# Reading a nanobody interface, side chain by side chain

The target is a disulfide bond formation regulator from Rikenellaceae, possibly just one domain of it. The site centers on a β-strand near the end of its chain.

Target sequence: MNTQKVTIELTRSGKFRLEGSQKVDDLNPKALMLCAAAKCAGLTIQAMLRKQNITVKMLEITVEGVLDTPEVQAGSHFRSFNVSYNAQCKTLADQNAVSRAIALTQEKYCGTIAMLRMIAPVAHEISVVSTENVKA

Starting nanobody (120 residues): QVQLQESGGGLVQAGGSLRLSCAASGSTSNIYRTDWDRQAPGKQRELVATITSGGSTDYADSVKGRFTISRDNAKNTVYLQMNSLKPEDTAVYYCNARVRLTELAKRKYWGQGTQVTVSS

Folding the sequences together gives this model.
């Protein structure tokens, strides 16, 4: 079976970009579906955090999908998904708020993730770390 | 929710030893994996050692034979015994715990870190 994987990261301008040097035009259609889910989750998280006046130092969202074929083919179908969230923020209080915003996005507010659940099981993992005591 | 508190860091001469502790509190019964990571100034955070709920351990090549991860379930505490310390082991050491909330939902909780400084 083949695993497709897309990672996006939040930039300083507040927009998301694909990690590394890959461009949208180089992604196959299965990977583009994963990219859409990642972006939907990212925008939803930003909207929730903006309402709370919370800024993250880093936000990375990885969406993986397992295909039923050994290589990506036009007829390939996803059999499972995984969404990994990795964030860094300043304080422990922000860590809890960011974790909650991500969980609500994943479980309730991101419509694209909800559509993926209609296709196959969607697992997720949330990791948020605060860094304020690291520099001391 | 799981809260982690590291302790046991400090200043030690090369060749010395330290034992780090990672005390877990809260909903600790679903922790399936605890890791020690470290981050030296100007470097990326790296995995140092892993212990699973089943007792399996694994180590970074740079610390094999010198560091031992262990767990005391009665105290909800994971330890990192660090022997034969070198100046290049100087870093902030973090524990993290991976929790399975449901079959499809996992969380990763981090402590705030403890400084280890190894002088030559």
């Amino acid at each position: 079976m083949n695993t497709q994987k897309v990672t996006i990261e939040l930039t300083r301008s507040g927009k998301f970009r694909l990690e590394g040097s890959q461009k949208v035009d180089d992604l196959n259609p299965k990977a583009l579906m994963l990219c859409a889910a990642a972006k939907c989750a990212g925008l939803t998280i930003q909207a929730m955090l903006r309402k709370q006046n919370i800024t993250v130092k880093m936000l990375e969202i990885t969406v993986e999908g397992v295909l039923d074929t050994p290589e990506v083919q036009a007829g390939s179908h996803f059999r499972s998904f995984n969404v990994s969230y990795n964030a860094q923020c300043k304080t422990l209080a922000d860590q809890n708020a960011v974790s909650r915003a991500i969980a609500l996005t994943q479980e309730k507010y991101c419509g694209t993730i909800a559509m993926l659940r209609m296709i196959a099981p969607v697992a997720h993992e949330i990791s948020v770390v605060s860094t304020e005591n690291v520099k001391a | 929710q799981v809260q982690l508190q590291e302790s046991g860091g400090g200043l030690v001469q090369a060749g010395g030893s330290l034992r780090l502790s990672c005390a877990a509190s809260g909903s600790t019964s679903n922790i399936y994996r605890t890791d020690w990571d470290r981050q030296a100034p100007g470097k990326q955070r790296e995995l140092v050692a892993t212990i699973t709920s089943g007792g399996s351990t694994d180590y970074a090549d740079s610390v094999k034979g010198r560091f031992t991860i262990s767990r005391d379930n009665a105290k909800n505490t994971v330890y990192l015994q660090m022997n034969s310390l070198k100046p290049e082991d100087t870093a902030v050491y973090y524990c993290n715990a991976r929790v399975r909330l449901t079959e499809l939902a996992k969380r990763k909780y981090w402590g705030q870190g403890t400084q280890v400084t190894v002088s030559s």

Numbering is sequential along each chain, not by an antibody scheme. Structures and binding effects alike are computed, so every outcome reflects a model's judgment of the interface rather than a measurement.

At the start, the nanobody's CDR3 loop runs alongside the strand, with L104, K106 and K108 making backbone hydrogen bonds to the target's H124 and I126. Framework W110 meets the target's S127 and V129. Each design modifies the current lead, initially this nanobody, and is compared with it.

## 1. What does K106P/K108E do in CDR3?

Prediction: It underperforms by a wide margin in silico. Both lysines bond to the target strand through their backbones, and the variant has no reliable pose. Proline lacks a backbone NH and could interrupt that pairing, though the charge reversal may also contribute.

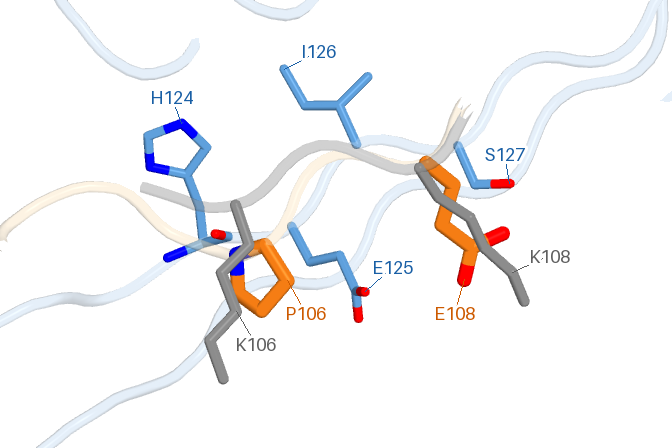
K106P/K108E overlaid on the earlier pose by target H124 to S127, with old side chains gray, new ones orange and target residues blue. Each close-up shows one of several predicted models, with close polar atoms joined by dashes; some don't hold up in repeat predictions, and the text doesn't count them.

## 2. How does L104E/R107Y fare in the same loop?

Prediction: Predicted binding is much weaker. L104 rests against the target's V122 and A123, and R107 against I126. The variant cannot be placed with confidence; a charge on that nonpolar patch is one plausible cause.

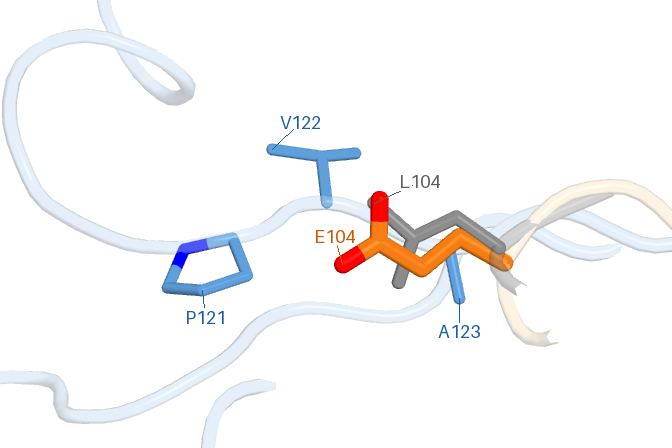
L104E beside target P121, V122 and A123.

## 3. What about the more hydrophobic L104F/A105V?

Prediction: It is far inferior by the score. L104 sits on the nonpolar patch, while its neighbor A105 only grazes the target's H124. With no dependable pose, neither substitution can be singled out.

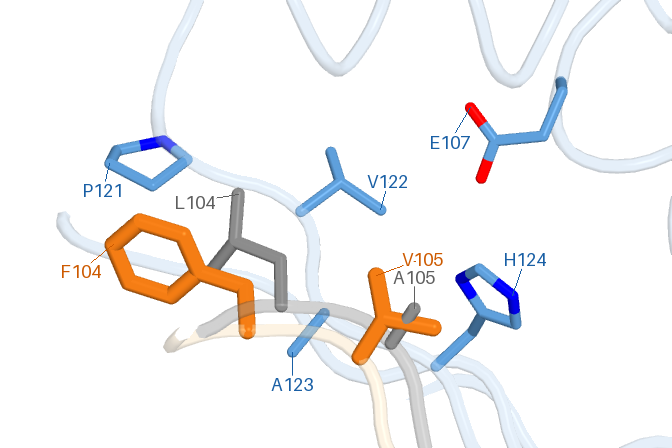
L104F/A105V near target E107 and P121 to H124.

## 4. Does K108R alone make a difference?

Prediction: It strongly outperforms the start in silico and becomes the current lead. Like lysine, arginine makes a backbone bond to the target's I126 and lies against S127. Its broad, flat guanidinium group may suit this surface, but the unchanged contacts do not explain the gain.

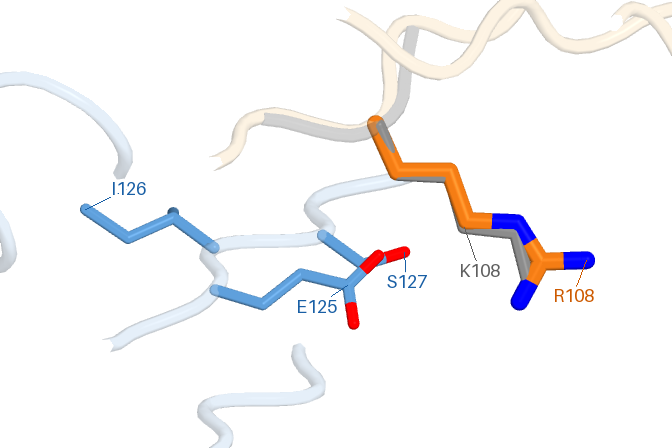
K108R beside target E125, I126 and S127.

## 5. What happens with Y32E/R107L, spanning CDR1 and CDR3?

Prediction: Predicted binding is far weaker, with no trustworthy pose. In the current lead, the binder's R107 forms a salt bridge with the target's helical E107, hydrogen-bonds to H124 and contacts I126. Leucine can make neither polar interaction. Y32 merely brushes the target's E125, though an acid there could be repelled.

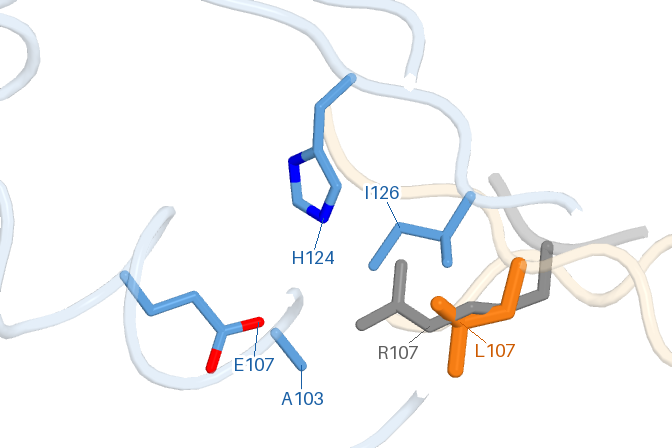
R107L among target A103, E107, H124 and I126.

## 6. How does the conservative pair L104I/K106R do?

Prediction: It underperforms badly in silico. Isoleucine keeps the target's A123 but loses leucine's contacts with P121 and V122. R106 retains the strand bonds and adds a hydrogen bond to the target's N82. Meanwhile, R107 trades its bonds to target E107 and H124 for one to S99, so the new bonds apparently fail to offset the losses.

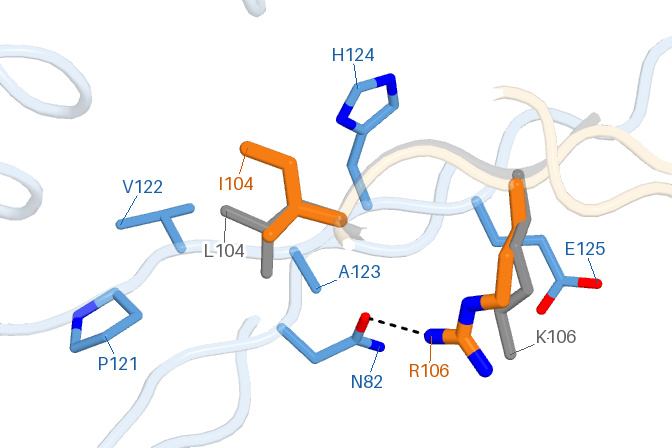
L104I/K106R with target N82 and P121 to E125.

## 7. What does L104I/A105V bring to CDR3?

Prediction: It is markedly inferior by the score, and its placement is uncertain. Both new side chains branch at the β-carbon, which may crowd the stretch where L104 bonds to the target's H124.

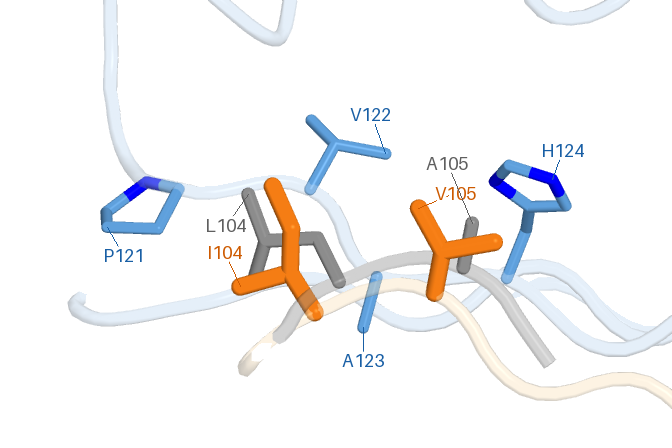
L104I/A105V beside target P121 to H124.

## 8. What is the effect of R108S?

Prediction: Predicted binding is much weaker. Serine preserves the backbone bond to the target's I126 and the contact with S127. The contacts again offer no explanation, but this single substitution suggests that arginine's own size or chemistry matters.

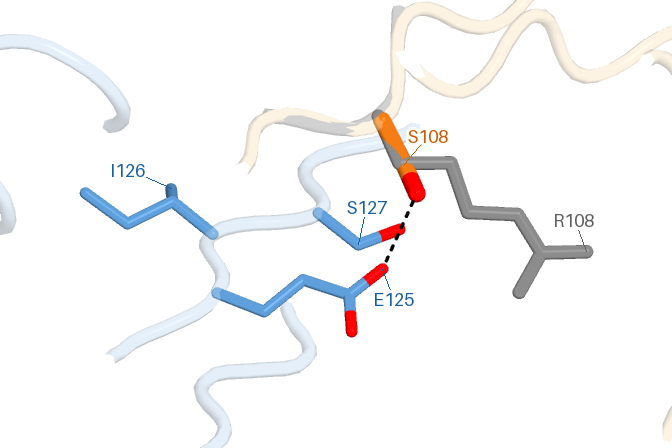
R108S beside target E125, I126 and S127.

## 9. How does Y32R/A105G play out across the loops?

Prediction: It heavily underperforms in silico. Y32 and A105 only skim the target's E125 and H124, yet the variant finds no convincing pose. They may help shape the loops, and glycine could make CDR3 too flexible.

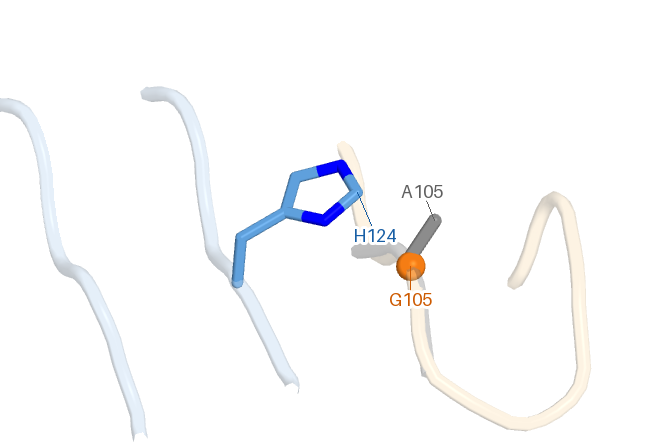
A105G beside target H124.

## 10. What comes of R98K/L104F in CDR3?

Prediction: It is superior by the score and becomes the current lead, retaining K108R. Position 98 stays in marginal contact with the target's E125. F104 gives up V122, keeps P121 and A123, and adds another hydrogen bond to H124 involving backbone.

The framework also engages further: Y94 reaches the target's T131, while W110 gains a backbone-mediated bond to Q95 and contact with V128. An aromatic ring against proline may help seat the nanobody, but the credit belongs to the pair. Design 3 also had F104, though with V105 and without R108 or K98.

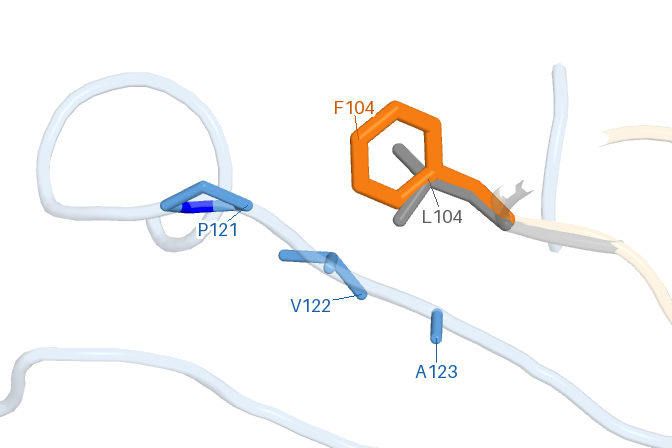
L104F against target P121, V122 and A123.

## 11. Where does A105N/R107L leave the interface?

Prediction: Predicted binding is far weaker, and no reliable pose emerges. As in design 5, leucine removes the charge that pairs with the target's E107. Asparagine in place of the small alanine near target H124 may add to the cost.

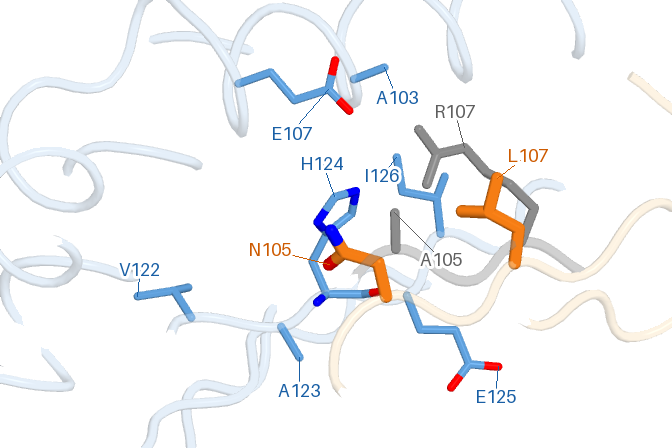
A105N/R107L overlaid on the earlier pose, near target A103, E107 and V122 to I126.

## 12. What does K98N/R108K change?

Prediction: It is greatly inferior by the score. N98 has no consistent target contact, while K108 keeps arginine's contacts with I126 and S127. The framework loses its new hold on the target's T131, Q95 and V128. This agrees with a preference for arginine at 108, although K98N could share the blame.

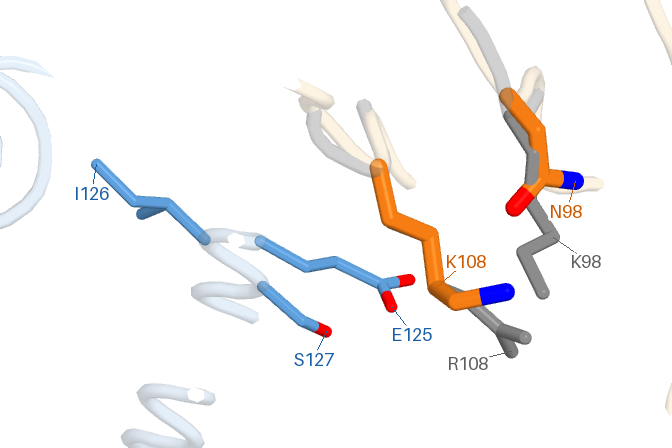
K98N/R108K with target E125, I126 and S127.

## 13. How does the bulkier F104W/A105M perform?

Prediction: It underperforms substantially in silico, with no settled pose. Tryptophan may be too large for phenylalanine's place against the target's P121 and A123, or methionine may crowd H124.

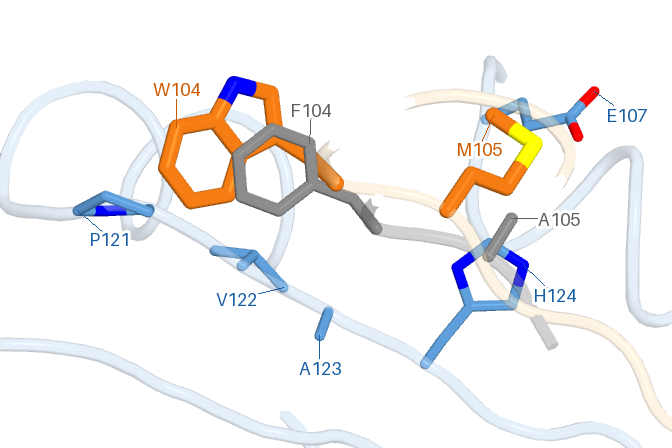
F104W/A105M near target E107 and P121 to H124.

## 14. What follows from K106G/R107Y in CDR3?

Prediction: Predicted binding is much weaker, and the model cannot place the variant reliably. Glycine removes the lysine side chain lying against the target's acidic E125 and may loosen the paired backbone. Tyrosine cannot form the salt bridge to target E107.

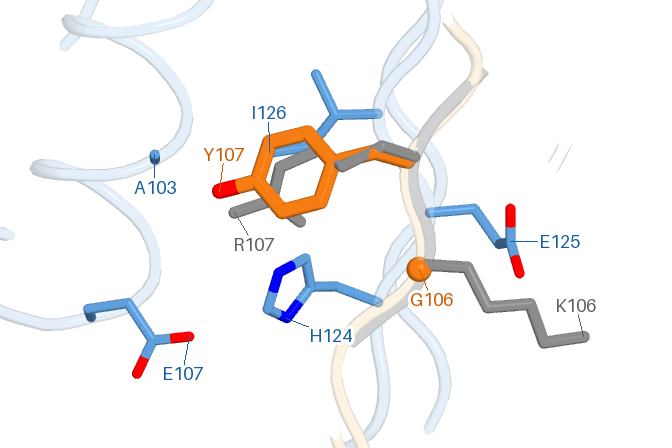
K106G/R107Y near target A103, E107 and H124 to I126.

## 15. What does F104E do by itself?

Prediction: It is far inferior by the score. Glutamate keeps the target's A123 and the backbone pairing with H124, but loses P121 and the extra H124 bond. Framework contacts with target T131, Q95 and V128 also disappear. This isolated substitution suggests that the patch favors a nonpolar side chain, with effects reaching well beyond it.

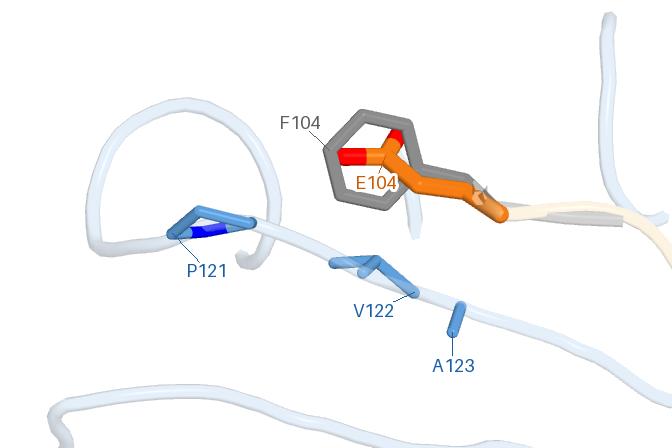
F104E beside target P121, V122 and A123.

## 16. How does F104L/R107Y compare?

Prediction: It falls far short of the current lead in silico. Leucine loses the target's P121 and the extra H124 bond. Tyrosine still touches I126 but lacks arginine's bonds to target E107 and H124. A105 settles against H124, which seems poor compensation, as Y94 and Q112 also leave the target's T131 and N133.

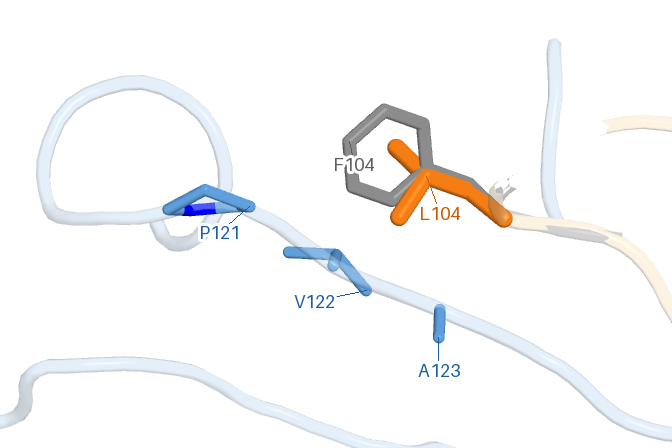
F104L beside target P121, V122 and A123.

## 17. What is the result of F104L/R108E?

Prediction: Predicted binding is much weaker, with no credible pose. Leucine at 104 is compatible with a pose in earlier leads, so suspicion falls more on the charge reversal at 108, beside the target's S127 and near acidic E125.

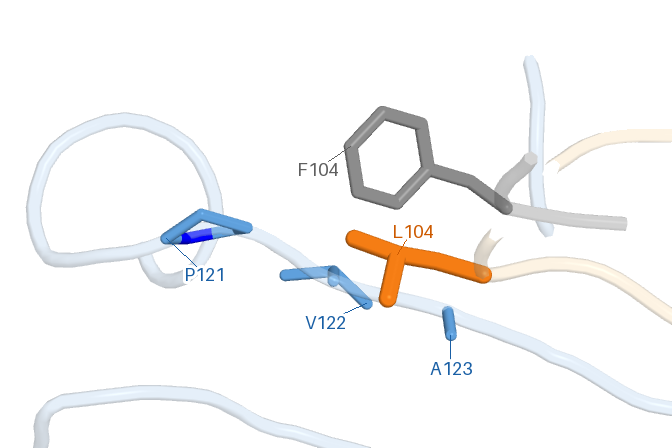
F104L overlaid on the earlier pose beside target P121, V122 and A123.

## 18. How does the acidic pair F104E/K106D fare?

Prediction: It underperforms sharply in silico, and its pose is unresolved. F104E is already costly alone, and aspartate at 106 would put a negative charge against the target's E125, probably adding repulsion.

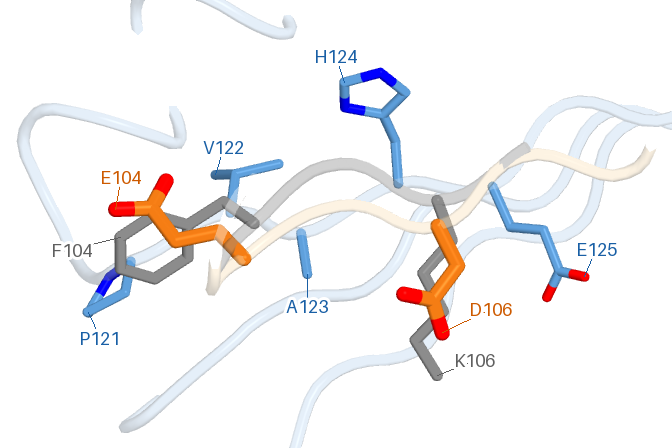
F104E/K106D overlaid on the earlier pose beside target P121 to E125.

## What this target wants from a binder

The best design overall is design 10, carrying R98K/L104F/K108R. Its predicted binding is much stronger than the start's, and its interface is modelled with confidence.

Final sequence: QVQLQESGGGLVQAGGSLRLSCAASGSTSNIYRTDWDRQAPGKQRELVATITSGGSTDYADSVKGRFTISRDNAKNTVYLQMNSLKPEDTAVYYCNAKVRLTEFAKRRYWGQGTQVTVSS

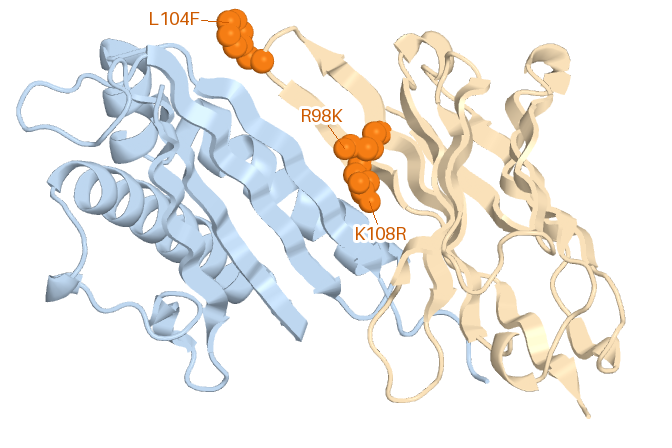
The final complex, with the target pale blue, the binder pale orange and side chains that differ from the start as orange spheres.

The predictions favor a CDR3 whose backbone pairs with the target's H124 and I126 through positions 104, 106 and 108. They favor a nonpolar residue at 104 against P121 and A123, with phenylalanine in the best design. A basic run follows: K106 beside the target's E125, R107 bridging to its E107, and R108 over S127. Single substitutions support F104 over glutamate and R108 over lysine or serine; the evidence for 106 and 107 comes from paired substitutions.

The framework extends the interface with largely hydrophobic and aromatic side chains. V92 meets the target's V134, Y94 covers V129 and T131, W110 engages Q95 and S127 to V129, and polar Q112 meets N133. These positions are never varied, so their preferences are untested.

The predictions argue against acids at 104, 106 or 108, proline or glycine at 106, and loss of arginine at 107 or 108. Every design that replaces Y32 or A105 also fares much worse, always alongside another substitution, so even lightly contacting residues deserve caution.